# Mutating a minibinder against a DUF4298 domain-containing protein

The target is a DUF4298 domain-containing protein, with this sequence: MKKDVIENEKRLNELTDLLNELNEVLDKLEAKTEDLNKLKEYYISEEYMNDVDISNETDEYDDIACGVLSEDLAYDLLGDSHQTSIRMLEIATKMIKEY

The starting minibinder is: RSAELQRYIDALEANVARYRALSDESMAEWKRRHEEKKRRGEDPRSPPVLTAEEIQVLRNIAAAVQGIIDAAEKEKRAAQ

In silico complex, binder last:
Amino acid sequence: MKKDVIENEKRLNELTDLLNELNEVLDKLEAKTEDLNKLKEYYISEEYMNDVDISNETDEYDDIACGVLSEDLAYDLLGDSHQTSIRMLEIATKMIKEY
Amino acid sequence: RSAELQRYIDALEANVARYRALSDESMAEWKRRHEEKKRRGEDPRSPPVLTAEEIQVLRNIAAAVQGIIDAAEKEKRAAQ
Repeated sequence: MKKDVIENEKRLNELTDLLNELNEVLDKLEAKTEDLNKLKEYYISEEYMNDVDISNETDEYDDIACGVLSEDLAYDLLGDSHQTSIRMLEIATKMIKEY
Repeated sequence: RSAELQRYIDALEANVARYRALSDESMAEWKRRHEEKKRRGEDPRSPPVLTAEEIQVLRNIAAAVQGIIDAAEKEKRAAQ
């Protein structure tokens, strides 16, 4: 049917674009896994607490962004990263199931 | 698709769903401890740690993936 060809051409184009965009982001994420682990290690380290003390007690860090020393931003990112990893497993499983 | 292959795909799906449920529970506990320590004025930071049950389900996921590979290769050989 001509209608089916039109509909599936649209699906092909949209899915092709979506997968290309996803793979670009996945390449970037894969390249950053070591950085994510280093951020986690810093967040739970004694160095983090020392930097929090310096930030609170001096003006040494007043000229830089210190969002990483906030109570919640690194914590939130680590939780979000974990949830994303599970979501990736769930989506991959669905694709395999329907393959 | 063989019944053997389908059984491994079903096992993968079931174990991923189980891992999600276990992870939701352990993440809620990690968050609860974080908030409790904040409320008490203590250092709330702790490393996230997989439970023994989560580790076992991840092992089951790995086994299901291997089973899919083996079953698919067996089907390919039988079709030759």

All structures and binding outcomes here are computed predictions, not measurements.

## Candidate 1

The binder's first helix takes two mutations, Ile9 to Tyr and Glu13 to Leu. The candidate severely underperforms the starting design in silico. Originally, Ile9 packs against the target's Lys97, while Glu13 touches Thr93 and forms a salt bridge with that lysine. Leucine cannot pair with a charge, and tyrosine may be too bulky, but the mutant has no reliable predicted binding pose in which to examine either idea.

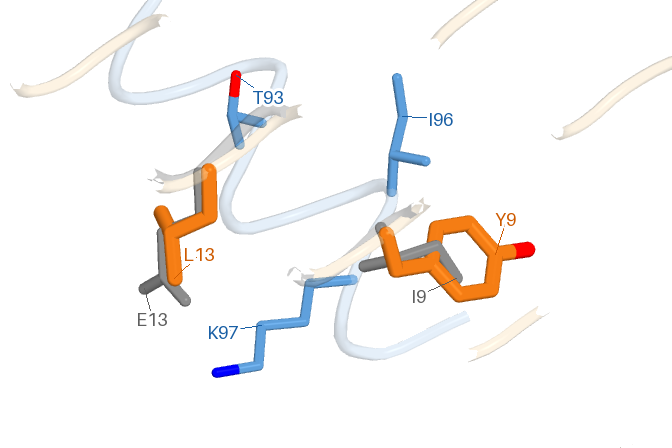
Ile9 to Tyr and Glu13 to Leu beside target Thr93, Ile96 and Lys97, with old side chains gray, new ones orange and target residues blue. Only one of the repeated predictions is pictured each time, with dashes for its possible hydrogen bonds; only those that persist from model to model count as bonds in the text.

## Candidate 2

Pro47 to Val and Pro48 to Leu, in the binder's loop, are together predicted to boost binding. Val47 keeps the proline's contact with the target's Ile44 and adds Lys40. Leu48 packs against the target's His82, where proline made no lasting contact. Elsewhere, the binder's Ile9, Met27 and His34 gain contacts. The longer reach of leucine plausibly helps, although the mutations are not tested separately. Both enter the working design.

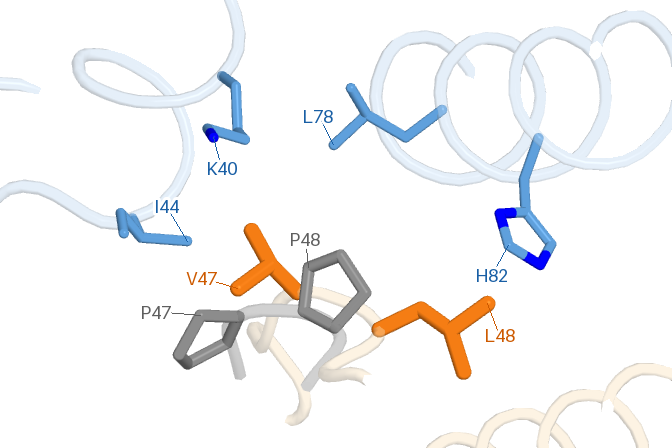
Pro47 to Val and Pro48 to Leu with target Lys40, Ile44, Leu78 and His82.

## Candidate 3

With Glu13 to Met in the first helix and Arg45 to Lys in the loop, the modelled interaction gets much weaker. Met13 still lies against the target's Thr93 and Lys97 but forms no salt bridge. Lys45 preserves arginine's packing, yet hydrogen bonds to the backbone of the target's Ile44 instead of Tyr43 and Ser45. Since both positions keep their packing partners, the altered polar contacts are the likelier cause. The working design is unchanged.

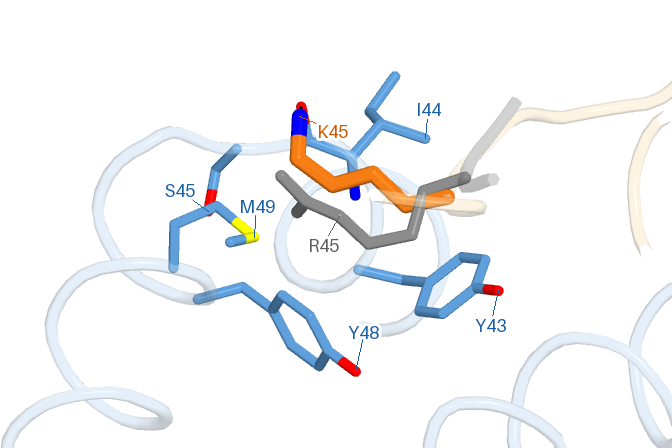
Arg45 to Lys among target Tyr43, Ile44, Ser45, Tyr48 and Met49.

## Candidate 4

This candidate combines Pro44 to Trp in the loop with Lys76 to Arg in the second helix, and it outperforms the working design in silico. Pro44 had no stable partner, whereas the broad indole ring covers the target's Tyr48, Val52 and Glu71. The binder's His34 also gains a hydrogen bond to the Glu71 backbone. Position 76 stays off the interface, so tryptophan is the more likely contributor. Both mutations are carried forward.

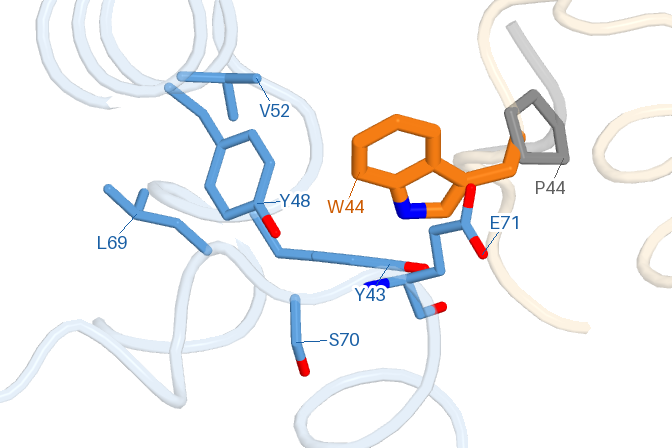
Pro44 to Trp near target Tyr43, Tyr48, Val52 and Glu71.

## Candidate 5

Glu13 to Gln in the first helix, together with Leu48 to Glu in the loop, is predicted to diminish binding sharply. Gln13 trades the salt bridge to the target's Lys97 for a neutral hydrogen bond. Glu48 only grazes the target's His82, which also loses its contacts with the binder's Ser23 and Met27. A carboxylate seems a poor substitute for leucine's hydrocarbon surface, though either mutation could contribute. Neither is kept.

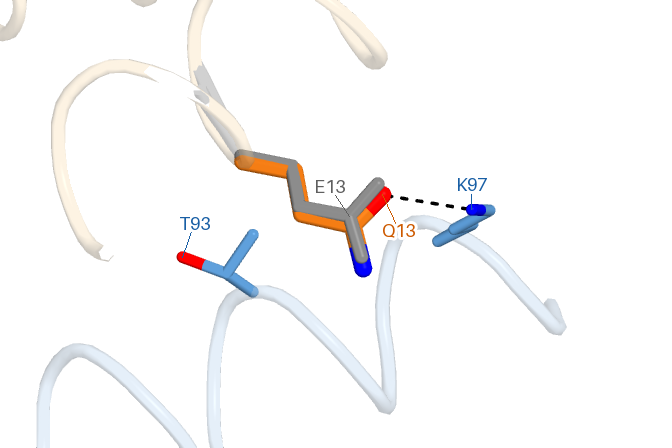
Glu13 to Gln beside target Thr93 and Lys97.

## Candidate 6

The loop receives Leu48 to Pro and Thr51 to Asp, and the modelled interaction becomes far weaker. Restoring proline removes the packing against the target's His82, and the binder's Met27 loses touch with Gln83. Position 51 has no steady target contact as either residue. The result fits a useful role for Leu48, although aspartate might also disturb the loop. The working design stands.

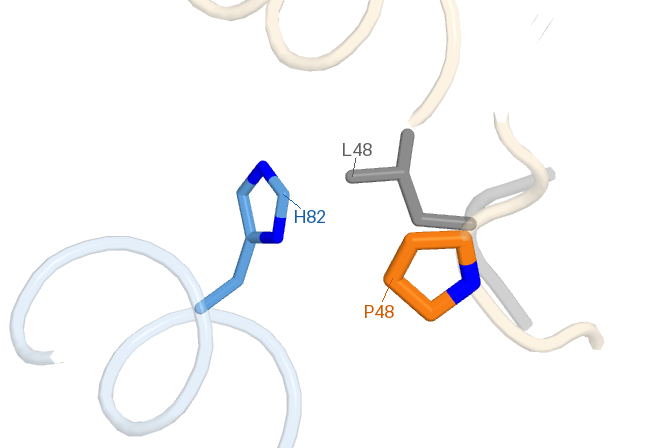
Leu48 to Pro beside target His82.

## Candidate 7

On its own, Met27 to Ile in the first helix underperforms in silico. Methionine spans the target's Gly79, His82 and Gln83, while isoleucine no longer reaches Gly79. Glycine leaves room on a helix surface, which a long, flexible side chain probably fills better than a short, branched one. Met27 stays.

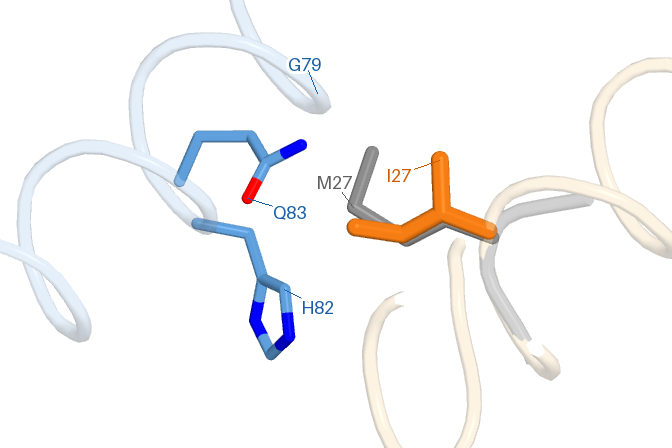
Met27 to Ile against target Gly79, His82 and Gln83.

## Candidate 8

Pairing Ser23 to Gly in the first helix with Trp44 to Pro in the loop weakens the modelled interaction. Glycine lacks the hydroxyl that hydrogen bonds to the target's His82, and it tends to destabilize helices. Proline gives up the target's Tyr48 and Val52 and merely brushes Glu71. The binder's Arg20 and His34 lose hydrogen bonds as well. Either mutation could account for the decline, and both are dropped.

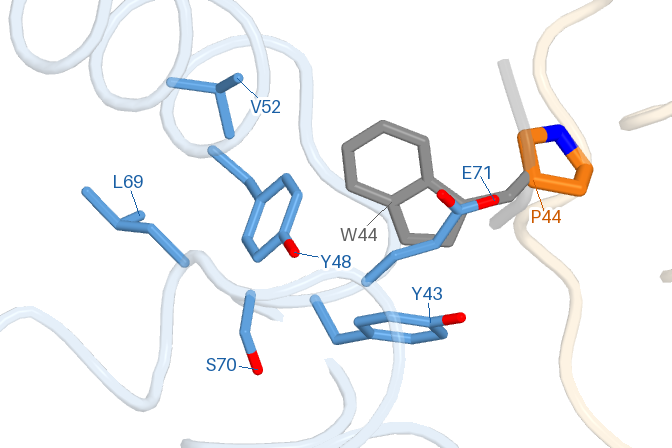
Trp44 to Pro near target Tyr43, Tyr48, Val52 and Glu71.

## Candidate 9

Here the mutations are Lys38 to Arg in the first helix and Arg45 to Gly in the loop. The candidate underperforms by a wide margin in silico. Arg38 retains lysine's packing on the target's Glu71 and its salt bridge to Asp72. Gly45, however, forfeits the hydrogen bonds to the target's Tyr43 and Ser45 backbone and nearly all of arginine's packing, and the neighboring Trp44 slips off the target's Tyr48. This points to position 45 as the main cause. The pair is discarded.

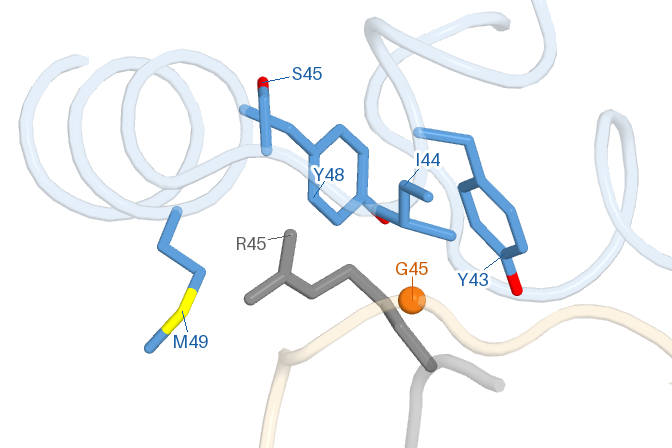
Arg45 to Gly among target Tyr43, Ile44, Ser45, Tyr48 and Met49.

## Candidate 10

Ile69 to Lys, in the binder's second helix, is predicted to boost binding. Neither residue makes a steady contact with the target. Elsewhere, Trp44 adds the target's Tyr43 and Ser70, and Tyr19 exchanges the target's Leu89 for His82. The mutation may subtly alter how the binder sits, but no direct contact explains the gain. Lys69 joins the working design.

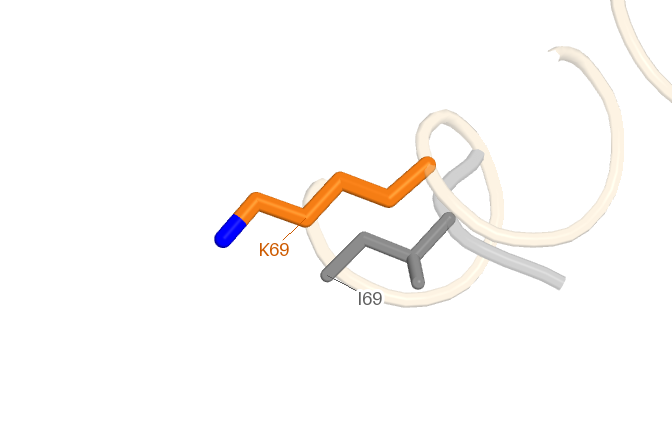
Ile69 to Lys, with no target residue close enough to be drawn.

## Candidate 11

The modelled interaction gets weaker when Leu12 to Asn accompanies Glu13 to Gln in the first helix. Asn12 hydrogen bonds to the target's Thr93 where leucine packed, and Gln13 again replaces the Lys97 salt bridge with a hydrogen bond. The binder's Asp10 now pairs with that lysine. The new polar contacts apparently do not repay what is lost, perhaps because such groups must shed water to form them. Neither mutation is adopted.

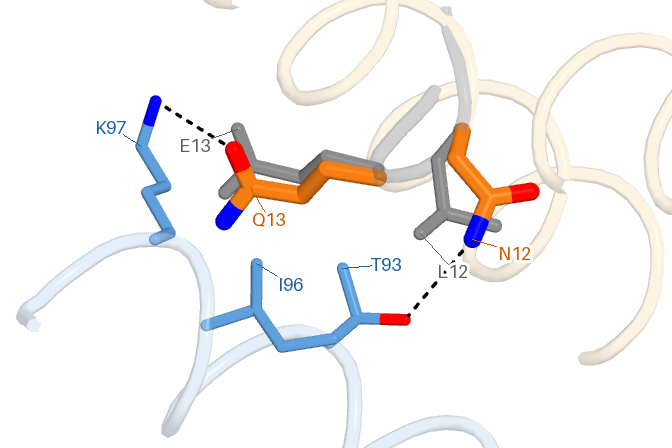
Leu12 to Asn and Glu13 to Gln beside target Thr93, Ile96 and Lys97.

## Candidate 12

Tyr19 to Leu and His34 to Arg, both in the first helix, are predicted to diminish binding. Leu19 keeps the target's Ile86 but loses His82. Arg34 preserves histidine's contacts with the target's Glu71 backbone and Tyr75, and turns its hydrogen bond to Asp72 into a salt bridge. Meanwhile, Trp44 comes away from the target's Tyr43 and Tyr48, a loss that may outweigh the better charge pairing. The working design keeps Tyr19 and His34.

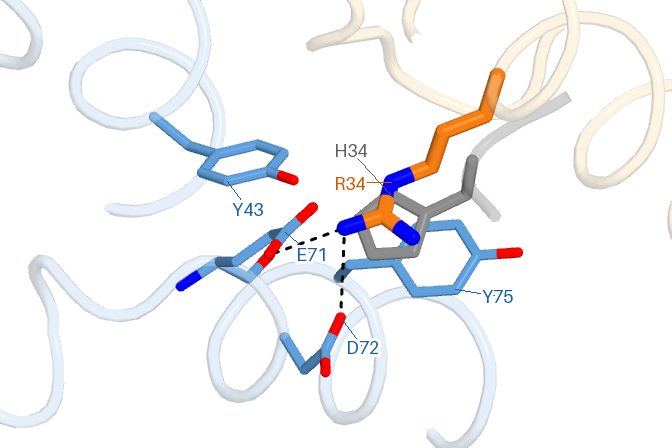
His34 to Arg with target Tyr43, Glu71, Asp72 and Tyr75.

## Candidate 13

A single loop mutation, Asp43 to Glu, underperforms in silico. Both acids pack against the target's Met49. With glutamate, Arg45 gains a hydrogen bond to the target's Ile44 backbone, while Trp44 loses the target's Tyr43. The extra methylene may shift the loop, but these small changes leave the cause uncertain. Asp43 is retained.

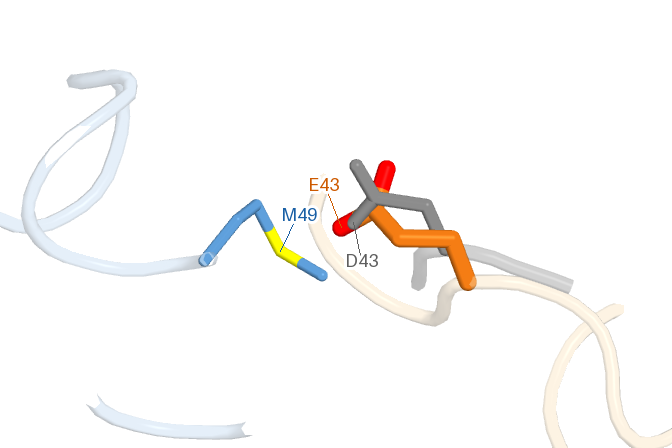
Asp43 to Glu beside target Met49.

## Candidate 14

Leu12 to Ile and Lys38 to Ala, both in the first helix, yield a weaker modelled interaction. Isoleucine packs against the target's Thr93 as leucine does. Alanine hardly reaches the target's Glu71 and cannot form the salt bridge to Asp72. Removing a positive charge beside these acids is the more evident cost, although isoleucine's effect is not isolated. Both mutations are set aside.

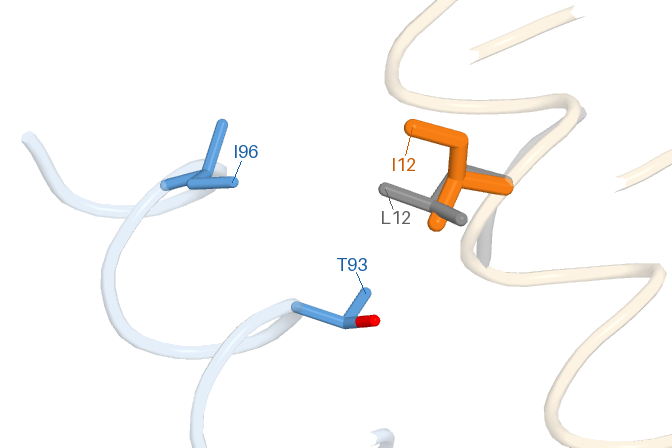
Leu12 to Ile beside target Thr93 and Ile96.

## Candidate 15

With Tyr19 to Phe in the first helix, predicted binding is essentially unchanged. Phenylalanine still packs against the target's Ile86 but no longer touches His82. The hydroxyl and that histidine contact therefore seem dispensable, so losing the same contact is unlikely by itself to explain candidate 12. Tyr19 remains in the working design.

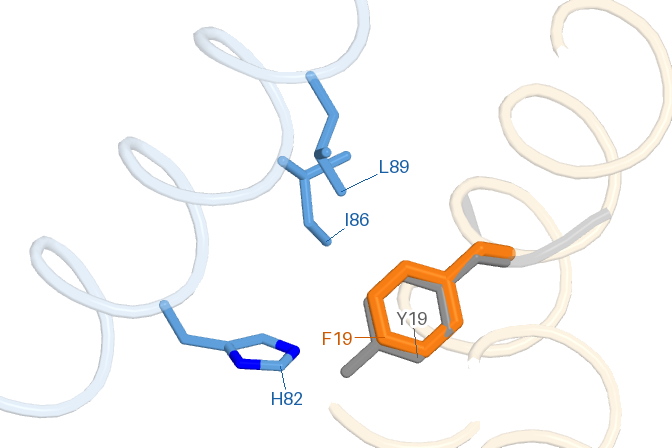
Tyr19 to Phe with target His82, Ile86 and Leu89.

## Candidate 16

Combining Met27 to Tyr in the first helix with Trp44 to Pro in the loop is predicted to diminish binding. Tyr27 touches the target's Gly79 and Gln83 but misses His82, which also loses its hydrogen bond from the binder's Ser23. Proline holds none of tryptophan's contacts, from the target's Tyr43 through to Glu71. As in candidate 8, the result is consistent with a valuable Trp44, but a second mutation clouds the comparison. Neither is carried forward.

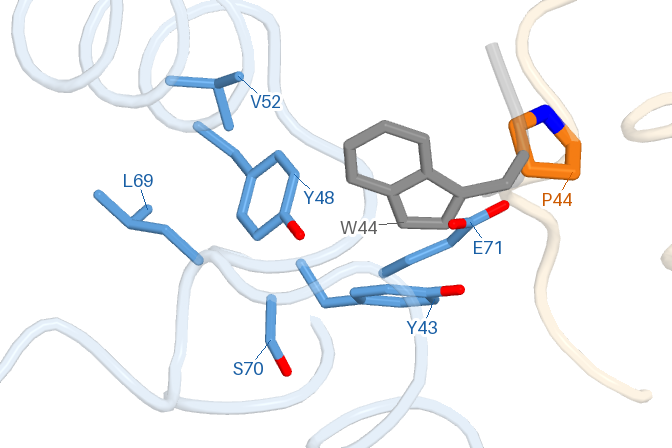
Trp44 to Pro near target Tyr43, Tyr48, Val52, Ser70 and Glu71.

## Candidate 17

Arg45 to Phe and Ser46 to Trp, adjacent in the loop, underperform severely in silico. Phe45 packs against the target's Tyr43 and Glu71, but its ring cannot donate arginine's hydrogen bonds, and it loses the target's Ile44, Tyr48 and Met49. Trp46, like serine, scarcely meets the target. The binder's Trp44 also loses much of its packing, suggesting that the added bulk disrupts the loop's fit. Neither mutation is kept.

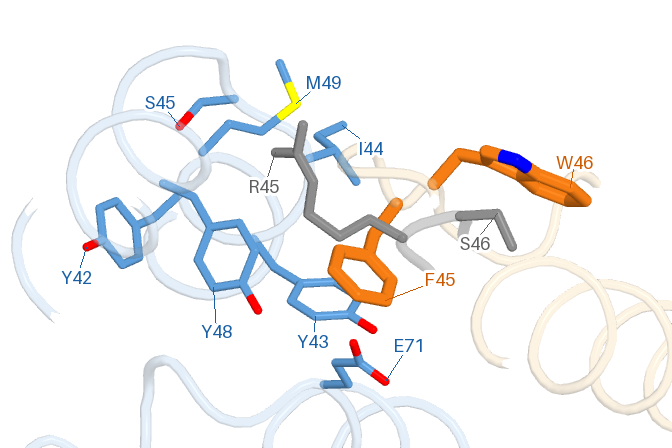
Arg45 to Phe and Ser46 to Trp near target Tyr43, Ile44, Tyr48, Met49 and Glu71.

## The final design

Candidate 10 is the best overall, carrying Pro44 to Trp, Pro47 to Val, Pro48 to Leu, Ile69 to Lys and Lys76 to Arg. It far outperforms the starting design in silico, and its interface is predicted with confidence.

Its sequence is: RSAELQRYIDALEANVARYRALSDESMAEWKRRHEEKKRRGEDWRSVLVLTAEEIQVLRNIAAAVQGIKDAAEKERRAAQ

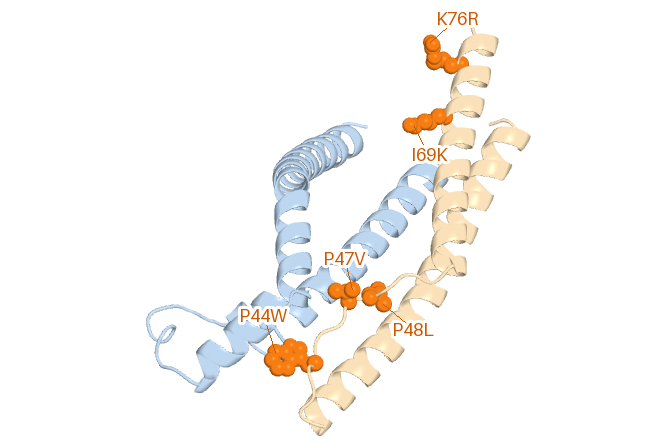
The final complex, with the target pale blue, the binder pale orange and side chains that differ from the start shown as orange spheres.

## What this target wants from a binder

The predictions favor a long helix that matches the target's charges: Glu13 opposite the target's Lys97, and a positive residue at 38 opposite Asp72. Between them, nonpolar Leu12 meets the target's Thr93, either tyrosine or phenylalanine at 19 covers Ile86, and flexible Met27 reaches Gly79. Ser23 and His34 supply hydrogen bonds. The binder's Val16, Arg20 and Trp30 also line the interface but are untested.

In the binder's loop, the predictions favor a large aromatic at 44 over the target's Tyr48 and Val52, and hydrophobic Val47 and Leu48 against the target's Lys40 and His82. They also favor Arg45, which combines packing with hydrogen bonds to the target's Tyr43 and Ser45 backbone. Away from the interface, Lys69 helps for reasons that remain unclear.

Every candidate that neutralizes Glu13, replaces Arg45 or Leu48, or returns position 44 to proline has weaker predicted binding. Those mutations always come with a second one, so the evidence rests on their recurrence. Even the modest single mutations Met27 to Ile and Asp43 to Glu are disfavored, so similar chemistry is no guarantee of a similar fit.